# Questions at the Interface: A Minibinder for a Bacterial Transcription Regulator

The target is an HTH-type transcriptional regulator from Roseobacter litoralis, a member of a broad class of proteins that bind DNA through a helix-turn-helix motif. The sequence used here may be a single domain of it.

Target sequence: MICVWRARSSVFMAPPYAQDTPAMDLSDFQFLRAIDFIEDNLTRDIPLAEMARAVDVPPQRLADGFAAETGCSIDSFRAERRVGIVQQLLRSAGRDMTTGQIAPKVGFADTAALDAVFRAHLGVSVNNYRAGRLG

The binder is a 66-residue minibinder built from four helices.

Starting design: MTEEELKELKREIRHSGEFNKKSVQAILKKHGISEEKINEILEFLQFRIHGVLNAIDVIYLEEQNQ

Predicted structure:
Amino acid sequence: MICVWRARSSVFMAPPYAQDTPAMDLSDFQFLRAIDFIEDNLTRDIPLAEMARAVDVPPQRLADGFAAETGCSIDSFRAERRVGIVQQLLRSAGRDMTTGQIAPKVGFADTAALDAVFRAHLGVSVNNYRAGRLG
Amino acid sequence: MTEEELKELKREIRHSGEFNKKSVQAILKKHGISEEKINEILEFLQFRIHGVLNAIDVIYLEEQNQ
């Protein structure tokens, strides 16, 4: 589950005569607001309607435009970001944290929820990944 | 640091990273690099931006455990 950010036109680098975004795209400003909102609330399960209100874009346009820009859904993006934080913790200071301590800090309800997403992203459980780091 | 300082720090890094990706994209396009190869390079840059953000989150989480 890897987001692949696509090359795109932007307000900073608009192609000739492409002054408006296509009907399904987000403007650069709208996309940055969406990313900022998601990152500020990374550990929370925010309904699409609430996100859409925060960035002042209809819900379906936000969902479709985000996927067009990032190559993945908002939910997949959040999962990838949370897993990345867990990976970093396990390689560094997370040696002193139990998986049960880590899960809620990155927005997972419990160890099982974290393991499900971790396996989907990396193909191994948190414990198996950790075992490769405990020397 | 405070949670608000963390959010601001991360936002500054994200926005700087977006600007840098756009600059790199323009340079690569000017030199005739294919869109497929440009996307591969931008994906690498995005991965590095996320790496920095992850490290900052870990620093913050360590402070909360003291």
């Amino acid at each position: 589950m890897i987001c692949v950010w696509r090359a795109r036109s932007s307000v900073f680098m608009a192609p000739p005569y492409a002054q408006d975004t296509p009907a399904m795209d987000l403007s650069d400003f709208q996309f940055l607001r969406a990313i900022d909102f998601i990152e500020d609330n990374l550990t929370r399960d925010i309904p699409l309607a609430e996100m859409a209100r925060a960035v002042d874009v209809p819900p379906q346009r936000l969902a479709d435009g985000f996927a067009a820009e990032t190559g993945c859904s908002i939910d997949s993006f959040r999962a990838e970001r949370r897993v990345g934080i867990v990976q970093q913790l396990l390689r560094s200071a997370g040696r002193d944290m139990t998986t049960g301590q880590i899960a809620p800090k990155v927005g997972f309800a419990d160890t099982a929820a974290l393991d499900a997403v971790f396996r989907a992203h990396l193909g191994v459980s948190v414990n198996n990944y950790r075992a490769g780091r405990l020397g | 640091m405070t949670e608000e300082e963390l959010k601001e720090l991360k936002r500054e890094i994200r926005h700087s990273g977006e600007f840098n990706k756009k600059s790199v994209q323009a340079i690569l396009k000017k030199h005739g690099i294919s869109e497929e190869k440009i996307n591969e390079i931008l994906e690498f840059l995005q991965f590095r931006i996320h790496g920095v953000l992850n490290a900052i989150d870990v620093i913050y989480l360590e402070e909360q455990n003291q």

Helix 1 of the binder lies along an acidic stretch of the target, Asp36, Glu39 and Asp40. Helix 4 runs past target Phe77, Arg81, Ile85, Gln88, Leu89 and Ala93. All structures here are computed, and so is every verdict on binding, which rests on how a structure prediction model scored the interface; nothing was measured. Each design below changes the template, meaning the best version so far.

## The Loop After Helix 1 and the End of Helix 4

Problem: Near the end of helix 4, binder Glu62 rests its charged side chain on target Ala93, a small nonpolar residue. Gly17, in the loop after helix 1, has no steady target contact. The design combines p.Gly17Ala and p.Glu62Ile. For binding to the target, is this variant an upgrade or a downgrade?

Solution: An upgrade, by prediction, and both mutations enter the template. Ile62 now reaches target Leu89 and Gly94 as well as Ala93, and a nonpolar side chain probably suits that surface better than a charged one. Ala17 still touches nothing steadily. Elsewhere, binder Lys7 gains a hydrogen bond to the backbone of target Asp40. The mutations are not tested separately, so the credit stays shared.

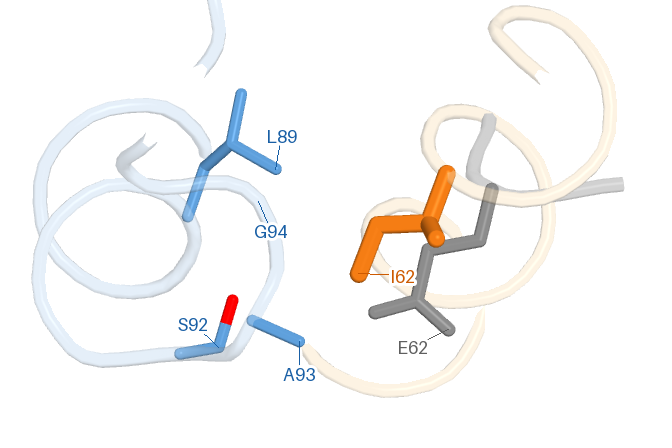
Close-up of p.Glu62Ile, with the old side chain in gray, the new one in orange, and target Leu89, Ser92, Ala93 and Gly94 in blue. In every panel, a dashed line is a polar contact in that particular model; only those that persist from model to model count as bonds in the text.

Problem: At the start of helix 2, binder Lys21 makes only a marginal contact with target Trp5. The mutation p.Lys21Arg keeps the positive charge but enlarges the group that carries it. In what direction, if any, would it move binding to the target?

Solution: No direction; binding is predicted to stay put, and the template keeps Lys21. Arg21 comes near target Arg8, a like charge that offers no attraction. Binder Asn39 picks up a contact with target Ala7, but the overall prediction hardly changes.

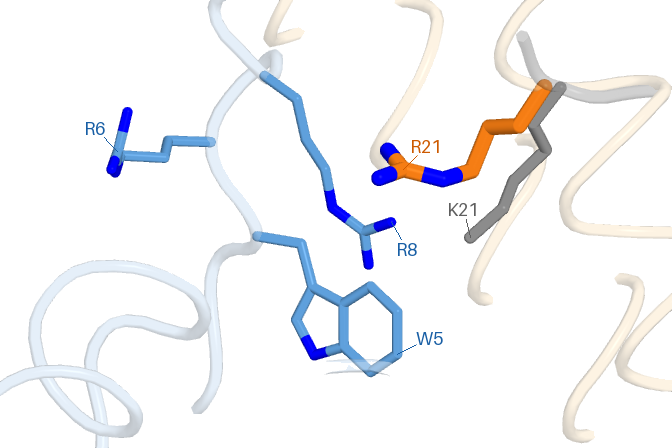
Close-up of p.Lys21Arg, with target Trp5, Arg6 and Arg8.

## The Middle of Helix 4 and Its Neighbors

Problem: Binder Asn54, in helix 4, hydrogen-bonds to target Arg81 and lies against Gly84 and Ile85. Glu43, in helix 3, touches target Val4, and Gln46, in the next loop, touches Trp5. The design makes p.Glu43Asp, p.Gln46Arg and p.Asn54Leu together. Would the complex with the target be more or less stable?

Solution: Much less stable, according to the prediction, so the template is unchanged. Leu54 still covers Gly84 and Ile85 and adds Gln88, but it cannot hydrogen-bond to Arg81 through its side chain. Asp43 loses the Val4 contact, while Arg46 stays on Trp5. The whole pose also shifts, and binder Arg14 loses its salt bridge with target Asp40. The lost polar contacts may explain the drop, though no single mutation can be blamed.

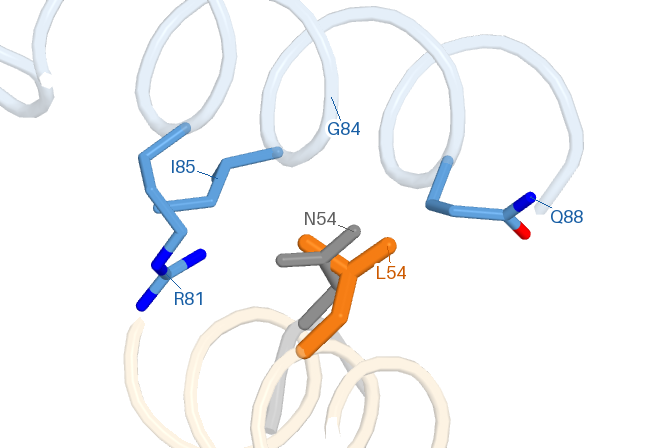
Close-up of p.Asn54Leu, with target Arg81, Gly84, Ile85 and Gln88.

Problem: One turn further along helix 4, binder Asp57 lies against target Ile85, with basic Arg81 and acidic Glu39 in the same region. The mutation p.Asp57Arg reverses the charge. What happens to binding in this variant?

Solution: It likely goes down, and by a large margin; Asp57 stays in the template. The result is instructive because Arg57 gains contacts: a salt bridge with target Glu39, a hydrogen bond to that residue's backbone, and packing on Leu42. It also sits near Arg81, and Lys7 loses its hydrogen bond to the Asp40 backbone. Repulsion between like charges is a plausible part of the cost, but the contacts alone do not settle the matter.

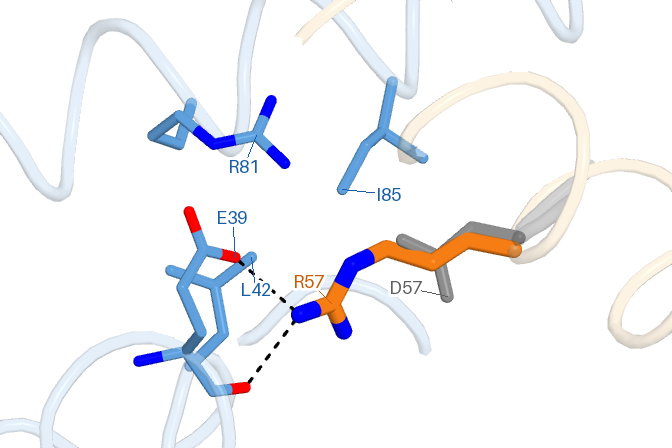
Close-up of p.Asp57Arg, with target Glu39, Leu42, Arg81 and Ile85.

## Loops and the Acidic Patch

Problem: Binder Phe19, in the loop between helices 1 and 2, has no steady contact with the target. The mutation p.Phe19Leu swaps an aromatic side chain for a smaller aliphatic one. How does this substitution alter the interaction between the binder and the target?

Solution: It is predicted to leave the interaction essentially unaltered, and the template keeps Phe19. Leu19 makes no steady target contact either, which fits the flat result.

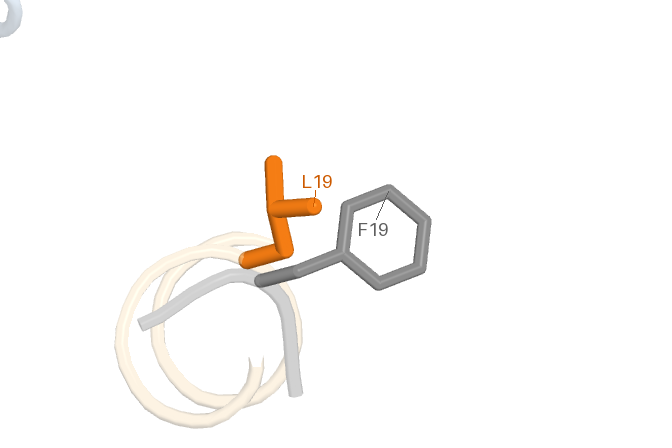
Close-up of p.Phe19Leu, where no target residue is close enough to be drawn.

Problem: On helix 1, two basic binder residues face the target's acidic patch. Lys7 hydrogen-bonds to the backbone of Asp40, and Arg14 forms salt bridges with Asp36 and Asp40 while resting on Glu39. The design joins p.Lys7Val, which removes a charge, to p.Arg14Lys, which keeps one. If these were the only differences from the template, would binding remain the same?

Solution: No, it would decrease sharply, by prediction, and neither mutation is kept. The model does not place this variant reliably, so its new contacts cannot be read. Val7 has no charge to offer an acidic surface, which may contribute, but the share belonging to Lys14 is unknown.

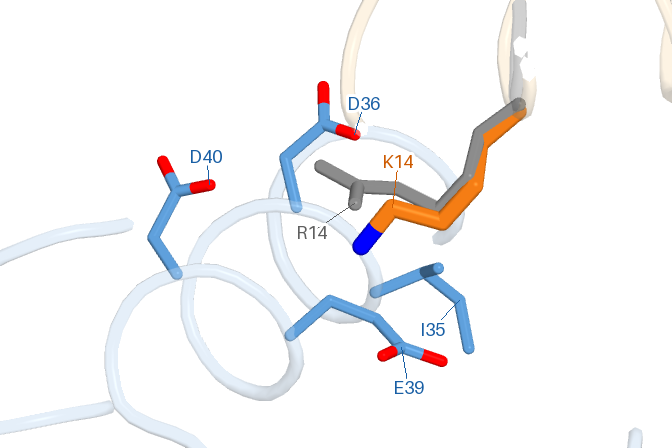
Close-up of p.Arg14Lys, laid onto the earlier design's pose, with target Ile35, Asp36, Glu39 and Asp40.

Problem: Binder Arg48 sits in the loop before helix 4, without a steady target contact. The mutation p.Arg48Gly removes its whole side chain and its charge. Is the variant an upgrade or a downgrade for binding?

Solution: Neither; the prediction calls it a sideways move, and Arg48 remains in the template. Gly48 has no steady contact with the target, so there is no direct interaction to win or lose.

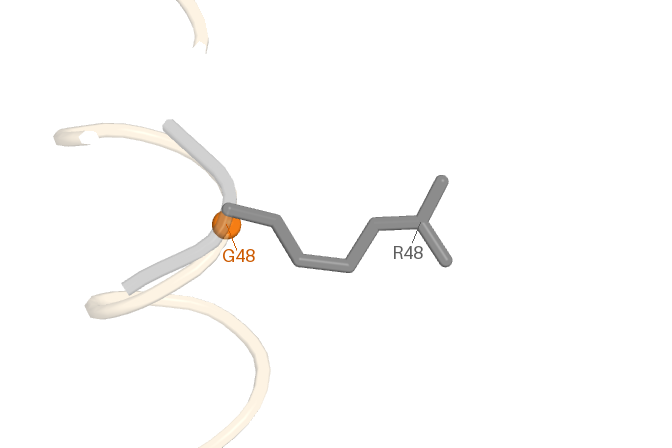
Close-up of p.Arg48Gly, where no target residue is close enough to be drawn.

Problem: Around helix 2, binder Lys22 forms a salt bridge with target Asp28, Glu18 grazes Trp5 and Leu32, and Lys29 has no steady contact. The design combines p.Glu18Ser, p.Lys22Phe and p.Lys29Arg. In what direction, if any, does binding move?

Solution: Downward, and far, in the prediction; the template stands. The variant's position on the target is too uncertain for its contacts to be trusted. Phe22 cannot form the salt bridge that Lys22 made, which is one possible reason, but three mutations changed at once.

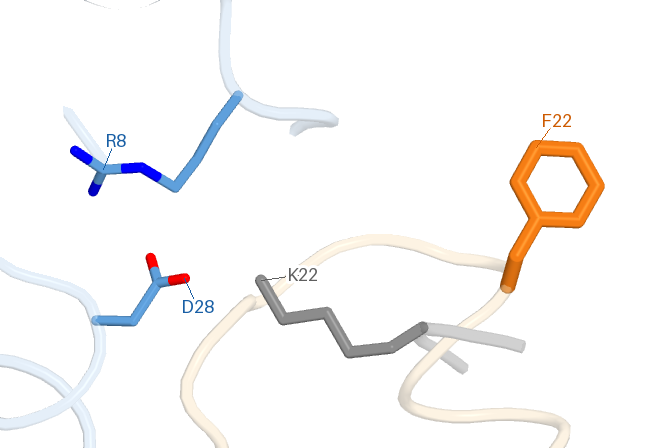
Close-up of p.Lys22Phe, laid onto the earlier design's pose, with target Arg8 and Asp28.

## Helices 3 and 4 Against Ile85, Gln88 and Ala93

Problem: Binder Phe44, in helix 3, has no steady target contact, Asp57 rests on target Ile85, and Lys22 still pairs with Asp28. The design makes p.Lys22Glu, p.Phe44Tyr and p.Asp57Glu. Would the complex be more or less stable?

Solution: More stable, as predicted, and all three mutations join the template. The pose shifts: Tyr44 now packs on target Gln88, and Glu57 keeps both the negative charge and the Ile85 contact. Glu22 gives up the salt bridge with Asp28, so that bond is evidently not essential to the prediction. The new Tyr44 contact may help, but the gain belongs to the set.

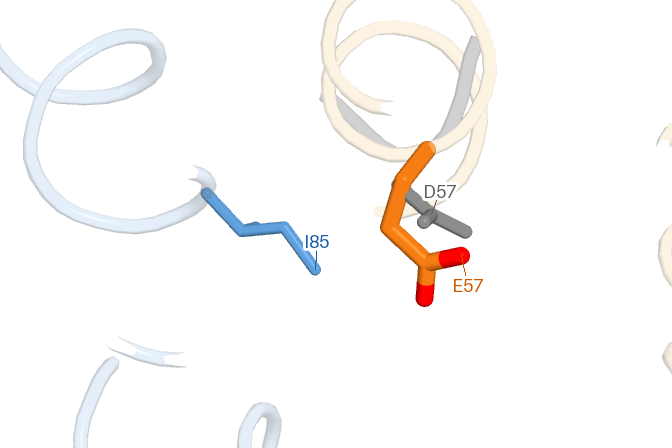
Close-up of p.Asp57Glu, with target Ile85.

Problem: Binder His15, on helix 1, hydrogen-bonds to target Asp36 and packs on it and Leu32. Ile62 covers Leu89, Ala93 and Gly94. The design puts a larger aromatic residue with a hydroxyl at both places, p.His15Tyr and p.Ile62Tyr. What happens to binding?

Solution: It likely goes down, by a wide margin, and the template keeps His15 and Ile62. Tyr15 retains the hydrogen bond to Asp36 but loses the packing, and Tyr62 touches only Ala93. Arg14 also loses its salt bridge with Asp40, while Lys10 gains one with Glu39. Poorer fit of the bulkier side chains is a reasonable inference, with the blame undivided.

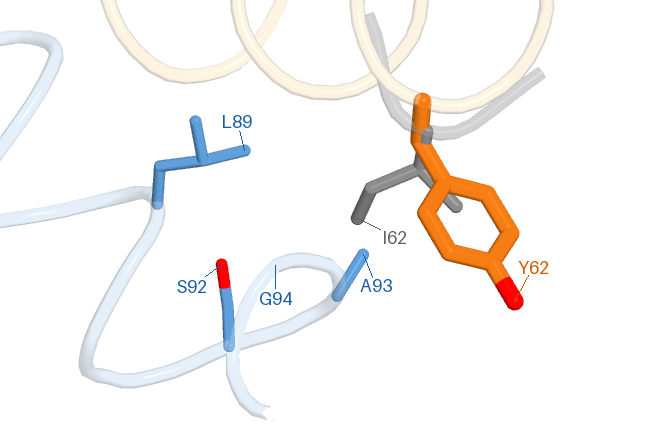
Close-up of p.Ile62Tyr, with target Leu89, Ser92, Ala93 and Gly94.

Problem: Three helix 4 positions change by small steps or in polarity: p.Ile56Val, at a site without steady target contact, p.Glu57Asp, which shortens an acid, and p.Ile62Glu, which puts a charge back over Ala93. How do these substitutions alter the interaction with the target?

Solution: The interaction is predicted to be greatly diminished, and none is carried forward. Glu62 hydrogen-bonds to the backbone of Ala93 but loses Leu89 and Gly94, a likely cost on a largely nonpolar surface. Asp57 still touches Ile85. The pose shifts, and Tyr44 leaves Gln88, so the loss cannot be assigned to one mutation.

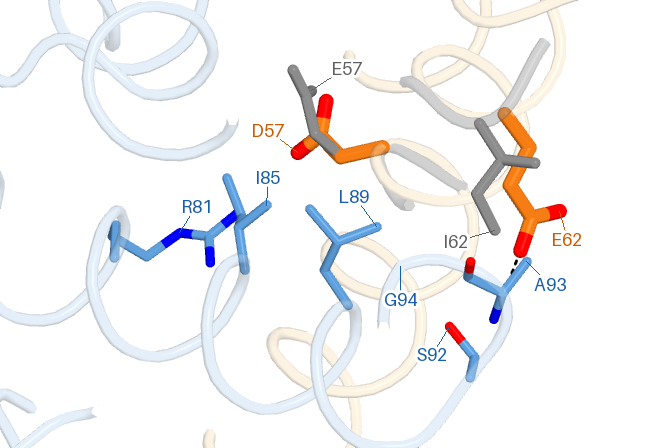
Close-up of p.Ile62Glu and p.Glu57Asp, with target Arg81, Ile85, Leu89, Ser92, Ala93 and Gly94.

Problem: Binder Gly51, near the start of helix 4, has no side chain, and its backbone hydrogen-bonds to target Gln88. The mutation p.Gly51Glu adds a long, charged side chain there. If it were the only difference from the template, would binding remain the same?

Solution: No, it would decrease, by prediction, and Gly51 stays. The backbone hydrogen bond disappears, the pose shifts, and Tyr44 loses Gln88 too. New contacts elsewhere, including one from Glu18 to target Trp5, do not make up for it. The added bulk probably disturbs a close approach.

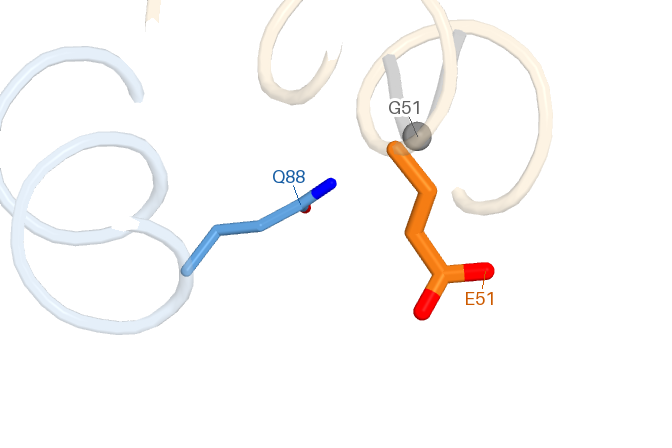
Close-up of p.Gly51Glu, with target Gln88.

Problem: In the current template, binder Asn54 hydrogen-bonds to both Arg81 and Gln88 of the target, and Leu61 packs on Lys105. The design pairs p.Asn54Leu with p.Leu61Val, a shorter nonpolar side chain. Is it an upgrade or a downgrade?

Solution: A downgrade, and a large one in the prediction, so both residues stay as they were. No dependable pose emerges to show what replaces the old contacts. Leucine's side chain cannot hydrogen-bond to Arg81 or Gln88, a likely handicap, though the effect of Val61 is not separated from it.

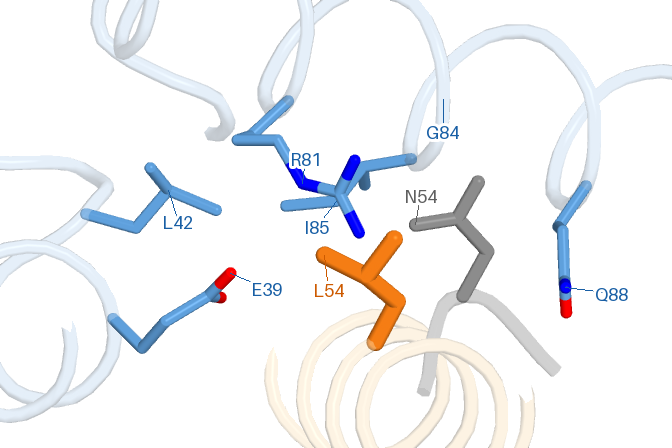
Close-up of p.Asn54Leu, with target Glu39, Leu42, Arg81, Gly84, Ile85 and Gln88.

## Helix 1 and the Approach to Helix 4

Problem: Binder Lys7 packs on target Asp40 and hydrogen-bonds to its backbone. The mutation p.Lys7Arg, made alone, keeps the charge but changes the size and shape of the side chain. In what direction, if any, does binding move?

Solution: Downward, by a large predicted step, and Lys7 stays. Arg7 still packs on Asp40 but no longer hydrogen-bonds to its backbone. Positive charge alone therefore seems insufficient here.

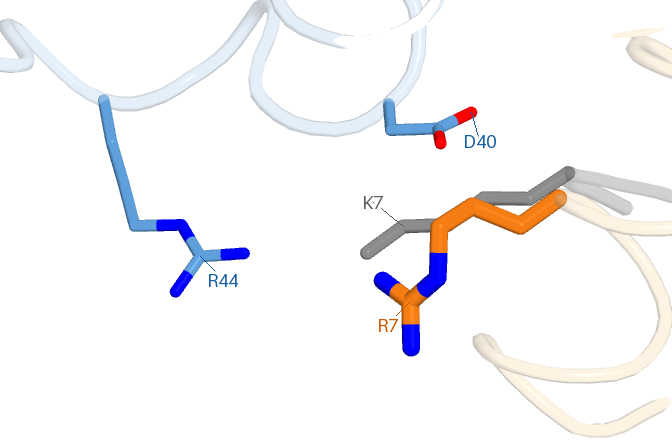
Close-up of p.Lys7Arg, with target Asp40 and Arg44.

Problem: Binder Arg48 still has no steady target contact, but the template around it now carries Glu22, Tyr44 and Glu57. The mutation p.Arg48Gly is made in this new setting. Would the complex be more or less stable?

Solution: More stable, the prediction says, and Gly48 enters the template. The same mutation made no real difference in the earlier template. Gly48 has no steady contact either, so the contacts do not explain the gain.

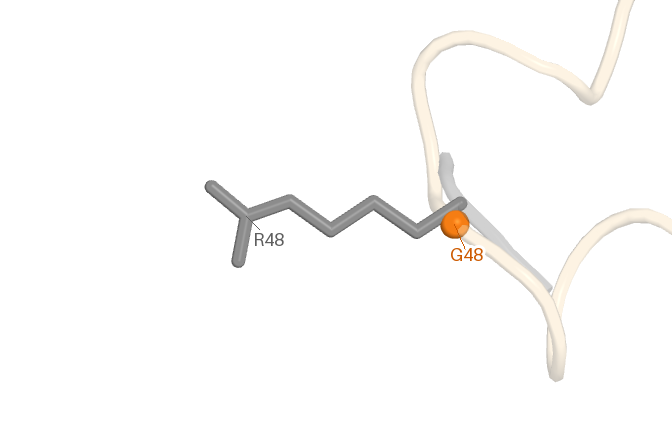
Close-up of p.Arg48Gly, where no target residue is close enough to be drawn.

Problem: Binder Arg14 now packs on target Trp5, Asp36 and Glu39 and forms salt bridges with Asp36 and Asp40. Ile49, in helix 4, also packs on Trp5. The design combines p.Lys7Arg, p.Arg14Leu and p.Ile49Leu. What happens to binding?

Solution: It likely goes down, and the template stays as it is. Leu14 touches Ile35 and Glu39 but, being uncharged, forms no salt bridge. Arg7 again lacks the hydrogen bond to the Asp40 backbone, while Leu49 remains on Trp5. Lys10 gains a salt bridge with Glu39, yet the predicted balance is still negative.

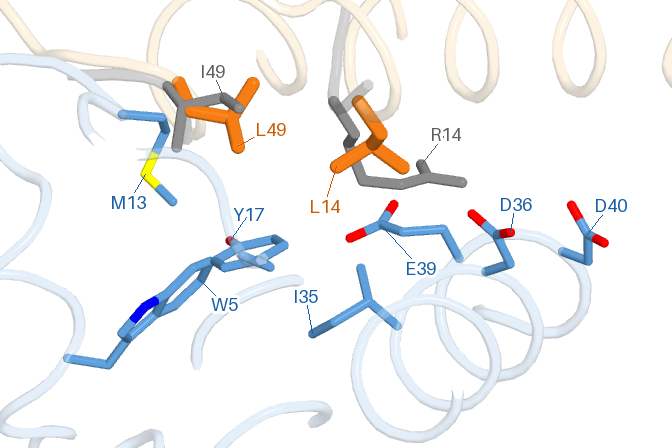
Close-up of p.Arg14Leu and p.Ile49Leu, with target Trp5, Met13, Tyr17, Ile35, Asp36, Glu39 and Asp40.

The overall best is therefore the template with p.Gly17Ala, p.Lys22Glu, p.Phe44Tyr, p.Arg48Gly, p.Asp57Glu and p.Glu62Ile, predicted to bind far better than the starting design.

Final design: MTEEELKELKREIRHSAEFNKESVQAILKKHGISEEKINEILEYLQFGIHGVLNAIEVIYLIEQNQ

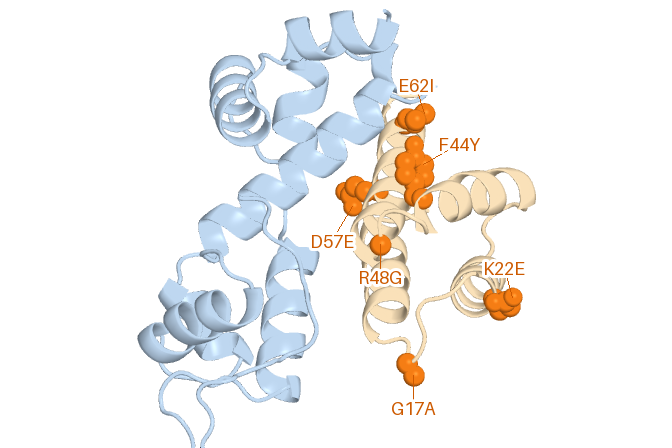
The whole final complex, with the target in pale blue, the binder in pale orange, and the side chains that differ from the start as orange spheres.

## What This Target Wants From a Binder

The predictions favor a basic helix 1 against the target's acidic patch. Position 7 wants lysine specifically, since arginine alone costs a great deal. Arg14 carries salt bridges to Asp36 and Asp40, and both designs that replace it fare worse, though always with other changes. His15 appears to suit Asp36 and Leu32, with similar doubt.

On helix 4, the predictions favor a polar Asn54 facing Arg81 and Gln88, an uncrowded Gly51, and a nonpolar Ile62 over Leu89, Ala93 and Gly94. The cases for Asn54 and Ile62 rest on combined mutations. Position 57 favors an acid; arginine there is strongly disfavored even though it gains contacts. Tyr44 on Gln88 and Ile49 on Trp5 complete the surface, without being tested alone.

What to avoid is bulk at position 51, positive charge at 57, and, more tentatively, charge at 62. A new salt bridge is no guarantee of a better prediction, and a residue far from the target, such as the one at 48, can matter in one template and not in another.